# Designing a minibinder for a lupin S-protein homolog

The target is an S-protein homolog from yellow lupin, Lupinus luteus, or possibly one domain of it. Its binding site spans several strands and neighboring loops, mixing hydrophobic and charged side chains.

Target sequence: MIMVGSSIHTLRFFSLSLLVVSLVTLSDGRSVNIKNYLRNDLLSILCRSEDKHLGMKVLNYERELTLPIEAKISKTSTFTCNMEWNGRIHKLDVFNSERDGKVGKDLKWSIQNDRPCLWNYSTNKYDLCKYSYS

Starting 70-residue binder: MSDFEFDDDIENSLSPEAKKVQKAFKKFEKEPKNPKEFLEFLEEAKSKISSKEFKLFKRPVLFYLRVFLQ

Structure prediction before any mutation:
């Protein structure tokens, strides 16, 4: 009875795979918060991403909306809101993976008449106001 | 999926007829296949709700149509 070389011999030929793929799925899923700081008007807001359309929300002053967002690993992802007050439509990318990084903290927006401002976690204020509506 | 929503203060102030209009708008948002039919419903509702209530729906509806149907 002839026994061929054991599978133990083949197991001794190691292929070093240093690639341990530890996919930490987003346990702290990202979200976008949008707060109405228009002094004298309701904020009507319609947000969408490539995958989702959210229903319209109408927010009174100082009320807010939170949108869950998942980053895509291999391509740019965006979440865009059309907003209406005083008969005019204003558009803002409330999330963009290239602008806002691949992984980051929640984004918190203050919607003001002239421009939107983003929450600064270093100062705990809506003082990042270099953005504009399109 | 989509769900049209006012703030709680506004929601709690709506008359029963205005709540029917809100419900119809929620249905239209989910399946916006017949905007003409919804606009006819909204126009009929104009006589059944106050002018203040009608204005609460007019802006969101016009906004939706400008964004969605462009």
């Amino acid at each position: 009875m002839i026994m061929v070389g054991s599978s133990i011999h083949t197991l001794r030929f190691f292929s070093l795979s240093l690639l341990v793929v530890s996919l930490v799925t987003l346990s702290d899923g990202r979200s976008v918060n949008i707060k109405n700081y228009l002094r004298n008007d309701l904020l009507s807001i319609l947000c969408r991403s490539e995958d989702k359309h959210l229903g319209m929300k109408v927010l009174n002053y100082e009320r807010e909306l939170t949108l869950p967002i998942e980053a895509k690993i291999s391509k740019t992802s965006t979440f865009t809101c059309n907003m209406e007050w005083n008969g005019r439509i204003h558009k803002l990318d409330v999330f963009n993976s290239e602008r806002d990084g691949k992984v980051g903290k929640d984004l918190k927006w203050s919607i003001q008449n002239d421009r939107p401002c983003l929450w600064n976690y270093s100062t705990n204020k809506y003082d990042l106001c270099k953005y504009s509506y399109s | 999926m989509s769900d049209f929503e006012f703030d709680d203060d506004i929601e709690n102030s709506l008359s029963p007829e205005a709540k029917k209009v809100q419900k119809a708008f929620k249905k239209f948002e989910k399946e916006p296949k017949n905007p003409k039919e919804f606009l006819e419903f909204l126009e009929e509702a104009k006589s059944k709700i106050s002018s203040k209530e009608f204005k609460l729906f007019k802006r969101p509806v016009l906004f939706y149509l400008r964004v969605f149907l462009q």

The binder's N-terminal loop runs along a target strand, with E5 and D7 forming backbone hydrogen bonds to the target's M56–V58 stretch. Binder helix 4 lays P60, F63, Y64 and V67 across a patch that includes target L46 and M56.

All structures and outcomes here are computed, with no experimental confirmation. Each variant makes substitutions in the best binder so far, called the parent sequence.

Variant 1. With S2→I, predicted binding holds. Serine in the N-terminal loop only grazes target L54 and G55. Isoleucine forms a backbone hydrogen bond with G55, but to no clear advantage, so it is not kept.

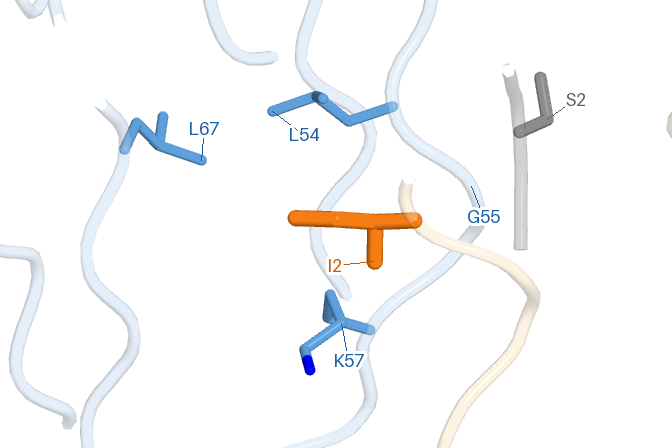
S2→I, with the old binder overlaid on the new pose, showing the old side chain in gray, the new in orange, and target L54, G55, K57 and L67 in blue. Only one of the repeated predictions is pictured each time, with dashes for its possible hydrogen bonds; the description keeps to bonds found in a majority of the models.

Variant 2. Following S2→L/F4→A/R59→L, the modelled complex is far less stable. In the parent sequence, loop residue F4 rests on target M56 and V58, while R59 on helix 4 forms salt bridges with target D41 and E84. Losing the ring or the charge could hurt, but the variant cannot be placed reliably and no substitution is isolated.

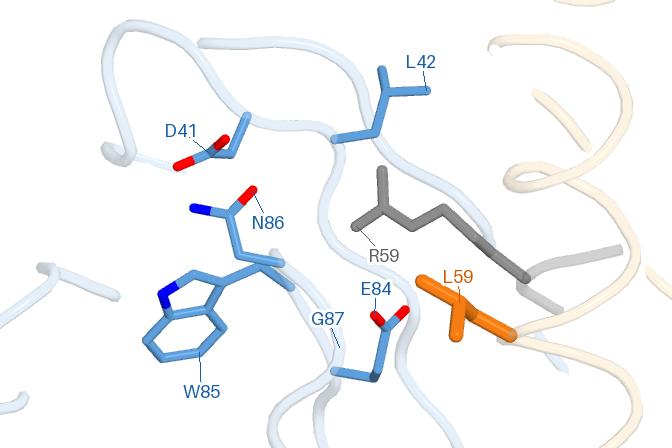
R59→L near target D41, E84 and N86.

Variant 3. F25→L leaves predicted binding on par with the parent sequence. This helix 2 phenylalanine only brushes target M56, and leucine makes no lasting contact. Nearby interactions are both gained and lost, suggesting the interface can adjust. F25 stays.

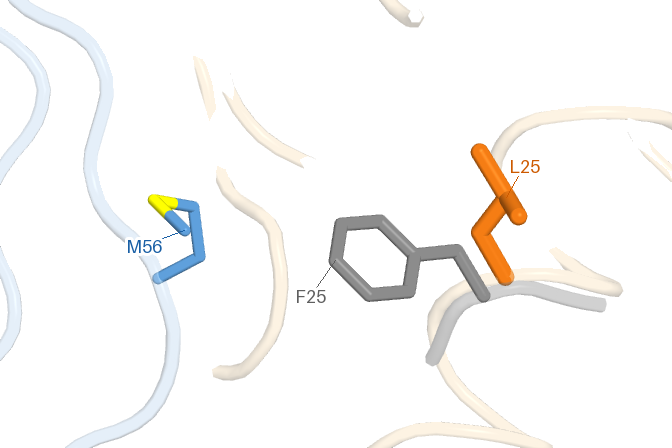
F25→L beside target M56.

Variant 4. The binder takes F63→H/Y64→F/V67→A, and computed affinity drops sharply, leaving no dependable pose. All three original helix 4 residues touch target L46, and F63 also reaches M56, N82, I89 and their neighbors. A more polar histidine and a smaller alanine plausibly weaken this hydrophobic face, though the effects cannot be separated.

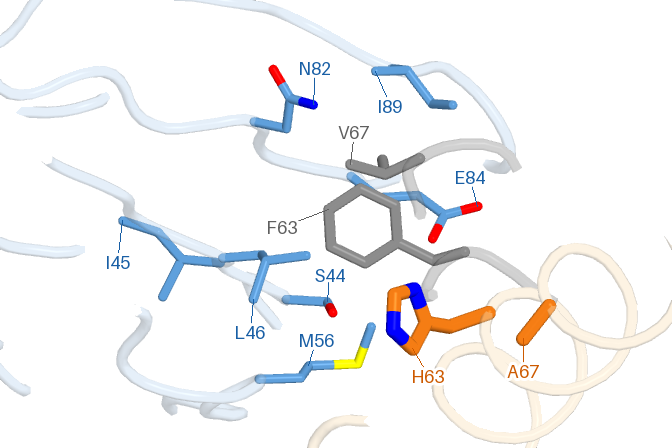
F63→H and V67→A among target L46, M56, N82 and I89.

Variant 5. Given E29→D, the binder is expected to bind less strongly. Glutamate reaches from helix 2 to hydrogen-bond with the backbone of target M56. Aspartate keeps the charge but makes no steady contact, probably because it is one carbon shorter.

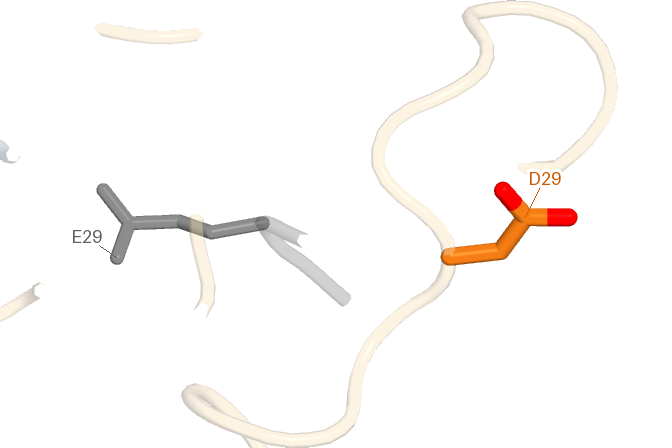
E29→D, with the old binder overlaid on the new pose and no target residue close enough to draw.

Variant 6. For E29→Q, the modelled interface binds about as well as before. Glutamine only skims target M56, and binder D3 loses its hydrogen bond to target K57. Set beside the aspartate result, this suggests length matters more than charge here. E29 stays.

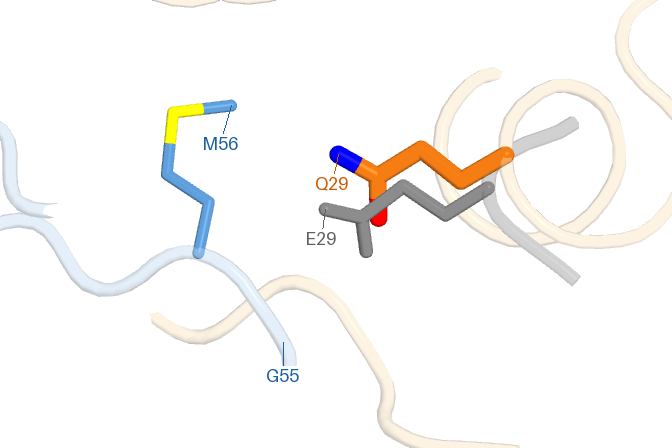
E29→Q near target G55 and M56.

Variant 7. With F68→I, predicted binding improves. Near the end of helix 4, a glancing contact with target H53 gives way to one with R48. A smaller, branched side chain may sit more comfortably, but such faint contacts do not explain the gain. This becomes the parent sequence.

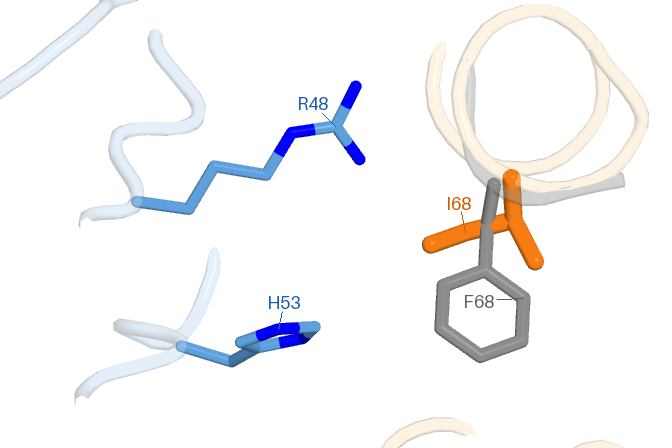
F68→I near target R48 and H53.

Variant 8. Following Y64→F, the modelled complex is about equally stable. Either ring lies against target L46 and M56, so the tyrosine hydroxyl appears dispensable. The parent sequence keeps Y64.

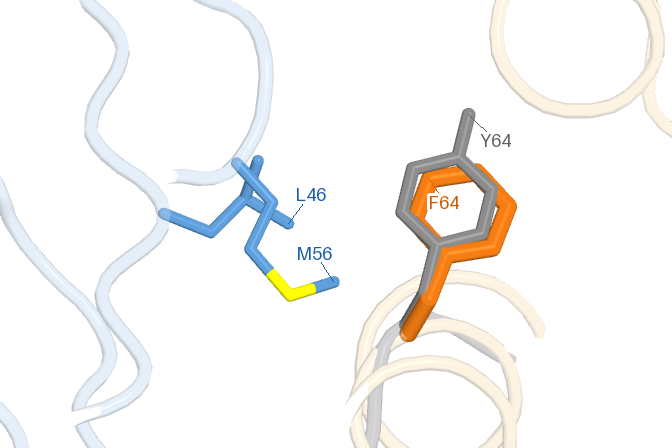
Y64→F beside target L46 and M56.

Variant 9. I10→V/R66→I/I68→F makes predicted binding far inferior to that of the parent sequence. V10 on helix 1 still grazes target N60, I66 keeps arginine's contact with target I89, and the restored F68 leans on target L46. Undoing the gain from variant 7 probably contributes, but the contacts do not explain so large a drop.

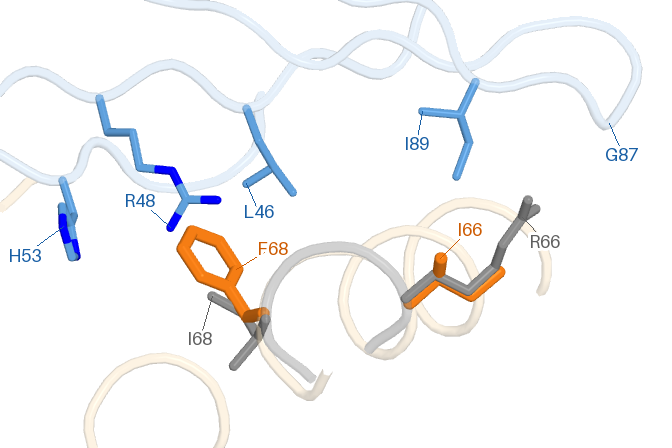
R66→I and I68→F near target L46, R48, H53 and I89.

Variant 10. The binder takes S2→I again, now alongside I68, and computed affinity decreases. In this parent sequence, serine already has the backbone hydrogen bond to target G55. Isoleucine adds packing against target L54, which leaves the loss unexplained. A substitution's effect can depend on its background.

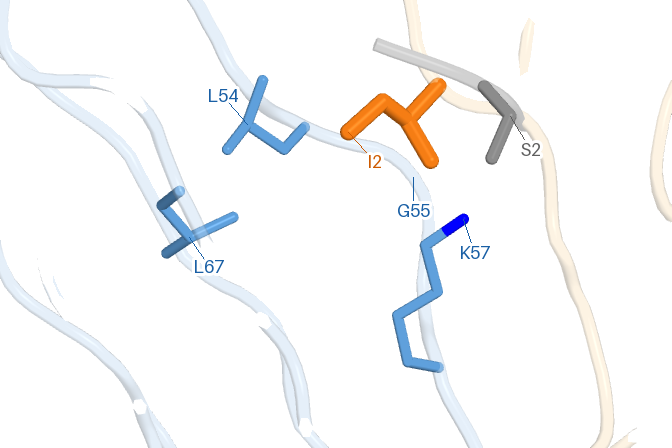
S2→I near target L54, G55, K57 and L67.

Variant 11. Given I10→F, the binder is expected to bind much less strongly. Isoleucine lightly touches target L42 and N60, while phenylalanine presses against both. More contact need not help, and the bulky ring may disturb how helix 1 sits.

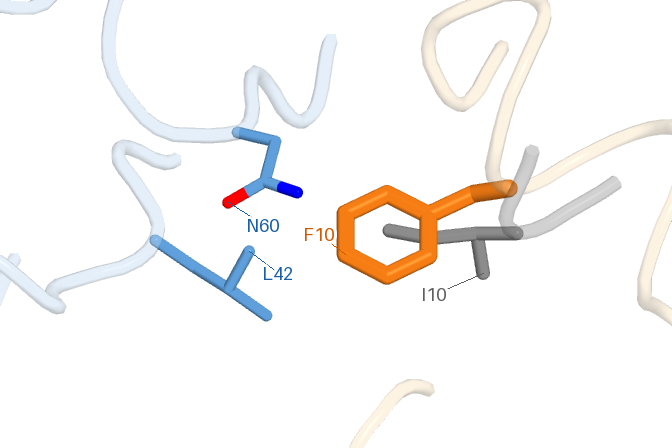
I10→F beside target L42 and N60.

Variant 12. For V67→S, the modelled interface binds worse. Valine nestles against target L46 and N82, whereas serine scarcely reaches L46. Binder P60 also loses contact with target M56. A small polar group seems a poor cover for this patch.

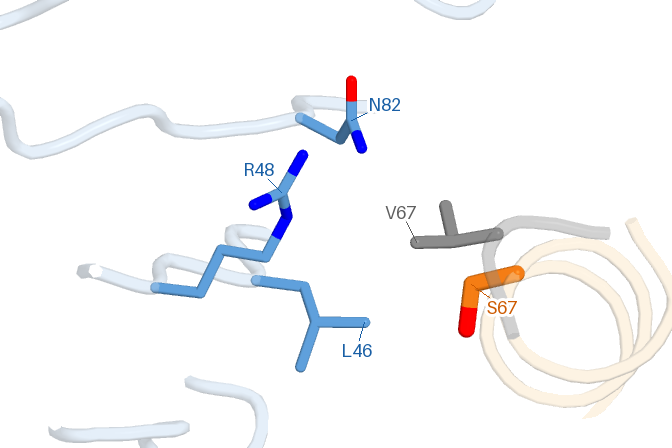
V67→S near target L46, R48 and N82.

Variant 13. With D3→P/D7→S/I49→V, predicted binding improves. In the N-terminal loop, P3 keeps the backbone hydrogen bond to target K57, and S7 keeps aspartate's contacts with target V58, L59, N60 and R63. Loop position 49 has no steady contact either way. On helix 1, D9 now packs against target R63, and I10 against target N60. Proline may stiffen the loop and serine may let the helix settle closer, but no single substitution can be credited. All three enter the parent sequence.

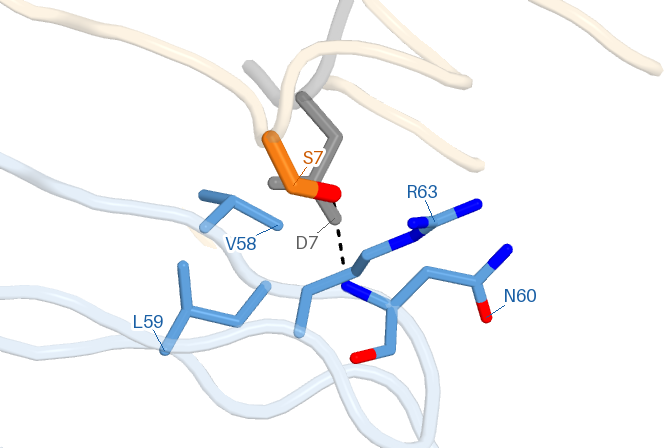
D7→S beside target V58, L59, N60 and R63.

Variant 14. Following I10→H, the modelled complex is far less stable. Histidine trades packing against target N60 for a hydrogen bond, and binder S7 gains one to N60 too. However, binder S7, D9 and R59 lose packing against target L59, R63 and N86, respectively. As with phenylalanine, a ring seems to fit poorly here.

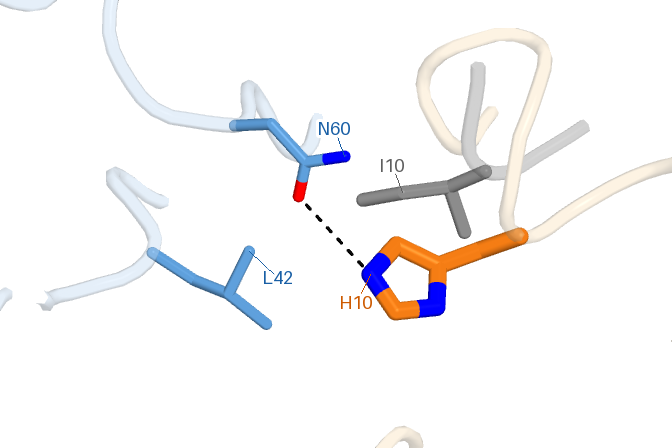
I10→H beside target L42 and N60.

Variant 15. D9→E makes predicted binding inferior to that of the parent sequence. Aspartate hydrogen-bonds to target N60 and forms a salt bridge with target R63. Glutamate hardly engages either, and binder I68 loses a contact with target L46. The charge is unchanged, so the extra carbon probably misplaces the carboxylate.

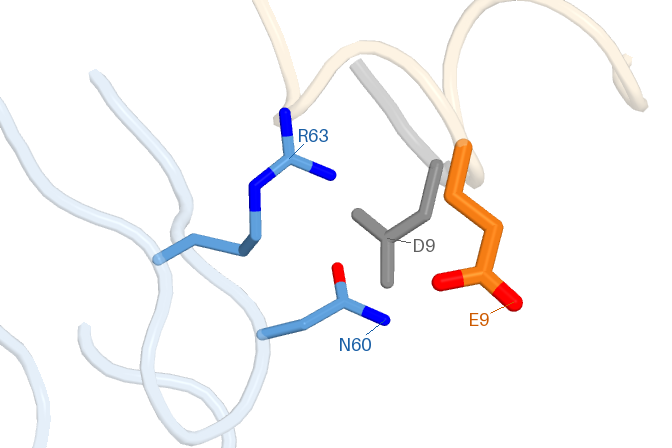
D9→E near target N60 and R63.

Variant 16. The binder takes F63→D, and computed affinity falls steeply, with no reliable bound arrangement. Phenylalanine sits among target S44–L46, M56, N82–E84 and I89. Aspartate removes that broad packing surface and would put a negative charge beside hydrophobic side chains and E84, both likely costs.

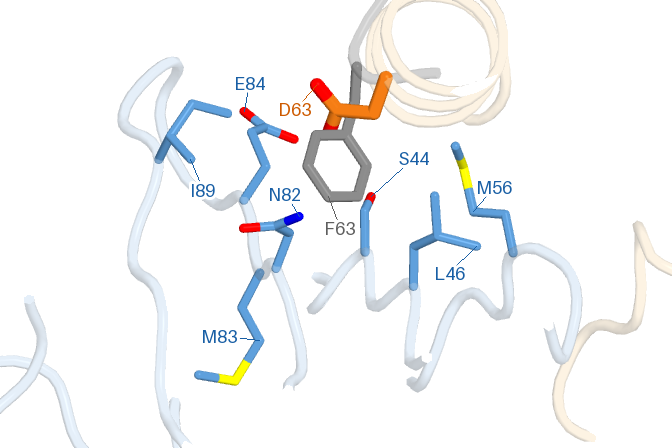
F63→D among target L46, M56, E84 and I89.

Variant 17. Given R66→Y, the binder is expected to bind about as strongly. Both side chains rest on target I89, suggesting that carbon surface serves here without a positive charge. Elsewhere, some packing is lost at target M56 and L46 and gained at N60. R66 stays.

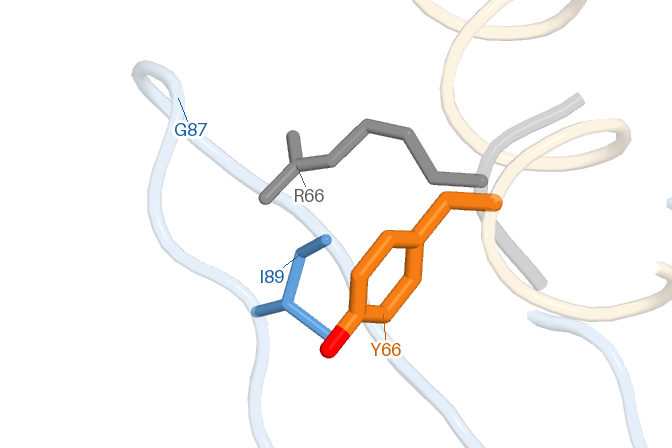
R66→Y near target G87 and I89.

Variant 18. For D9→A/R59→K/V67→I, the modelled interface binds far worse, and its pose is uncertain. Alanine cannot form D9's salt bridge with target R63, lysine may not reproduce R59's contacts with target E84 and N86, and isoleucine may crowd target L46 and N82. Which matters most is unresolved.

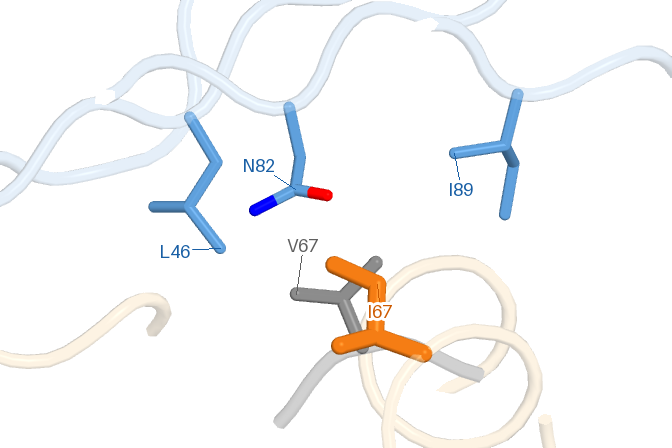
V67→I near target L46, N82 and I89.

The best design is variant 13, which carries D3→P/D7→S/I49→V/F68→I relative to the start. It is predicted to bind far better than the starting binder, with a confidently modelled interface.

Final sequence: MSPFEFSDDIENSLSPEAKKVQKAFKKFEKEPKNPKEFLEFLEEAKSKVSSKEFKLFKRPVLFYLRVILQ

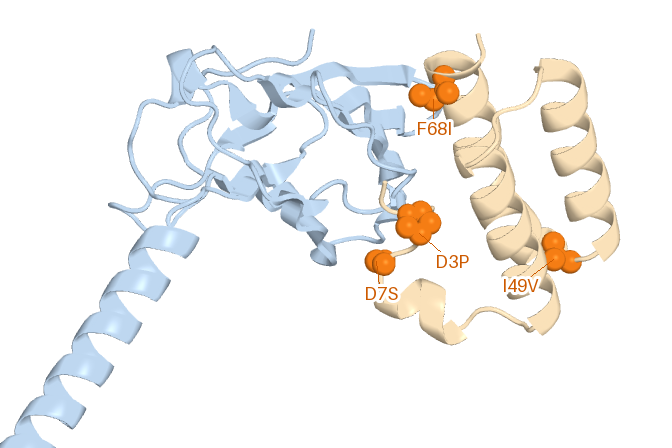
The final complex, with the target in pale blue, the binder in pale orange and the side chains changed from the start as orange spheres.

## What this target wants

The predictions favor a binder loop paired through its backbone with target G55–V58, plus a hydrophobic helix face over target L46 and M56. On that face, they favor phenylalanine at binder position 63, an aromatic ring at 64, valine at 67 and isoleucine over phenylalanine at 68. Position 66 accepts arginine or tyrosine.

Around this core, the predictions reward the right reach: a short aspartate at binder position 9 for target N60 and R63, isoleucine at 10, and a longer glutamate or glutamine at 29. Binder P3, S7 and V49 are supported only as a group. F4 and R59 look worth keeping, though neither is changed alone. The substitutions to avoid are aspartate at 63 or 29, serine at 67, glutamate at 9, rings at 10 and, once I68 is present, isoleucine at 2.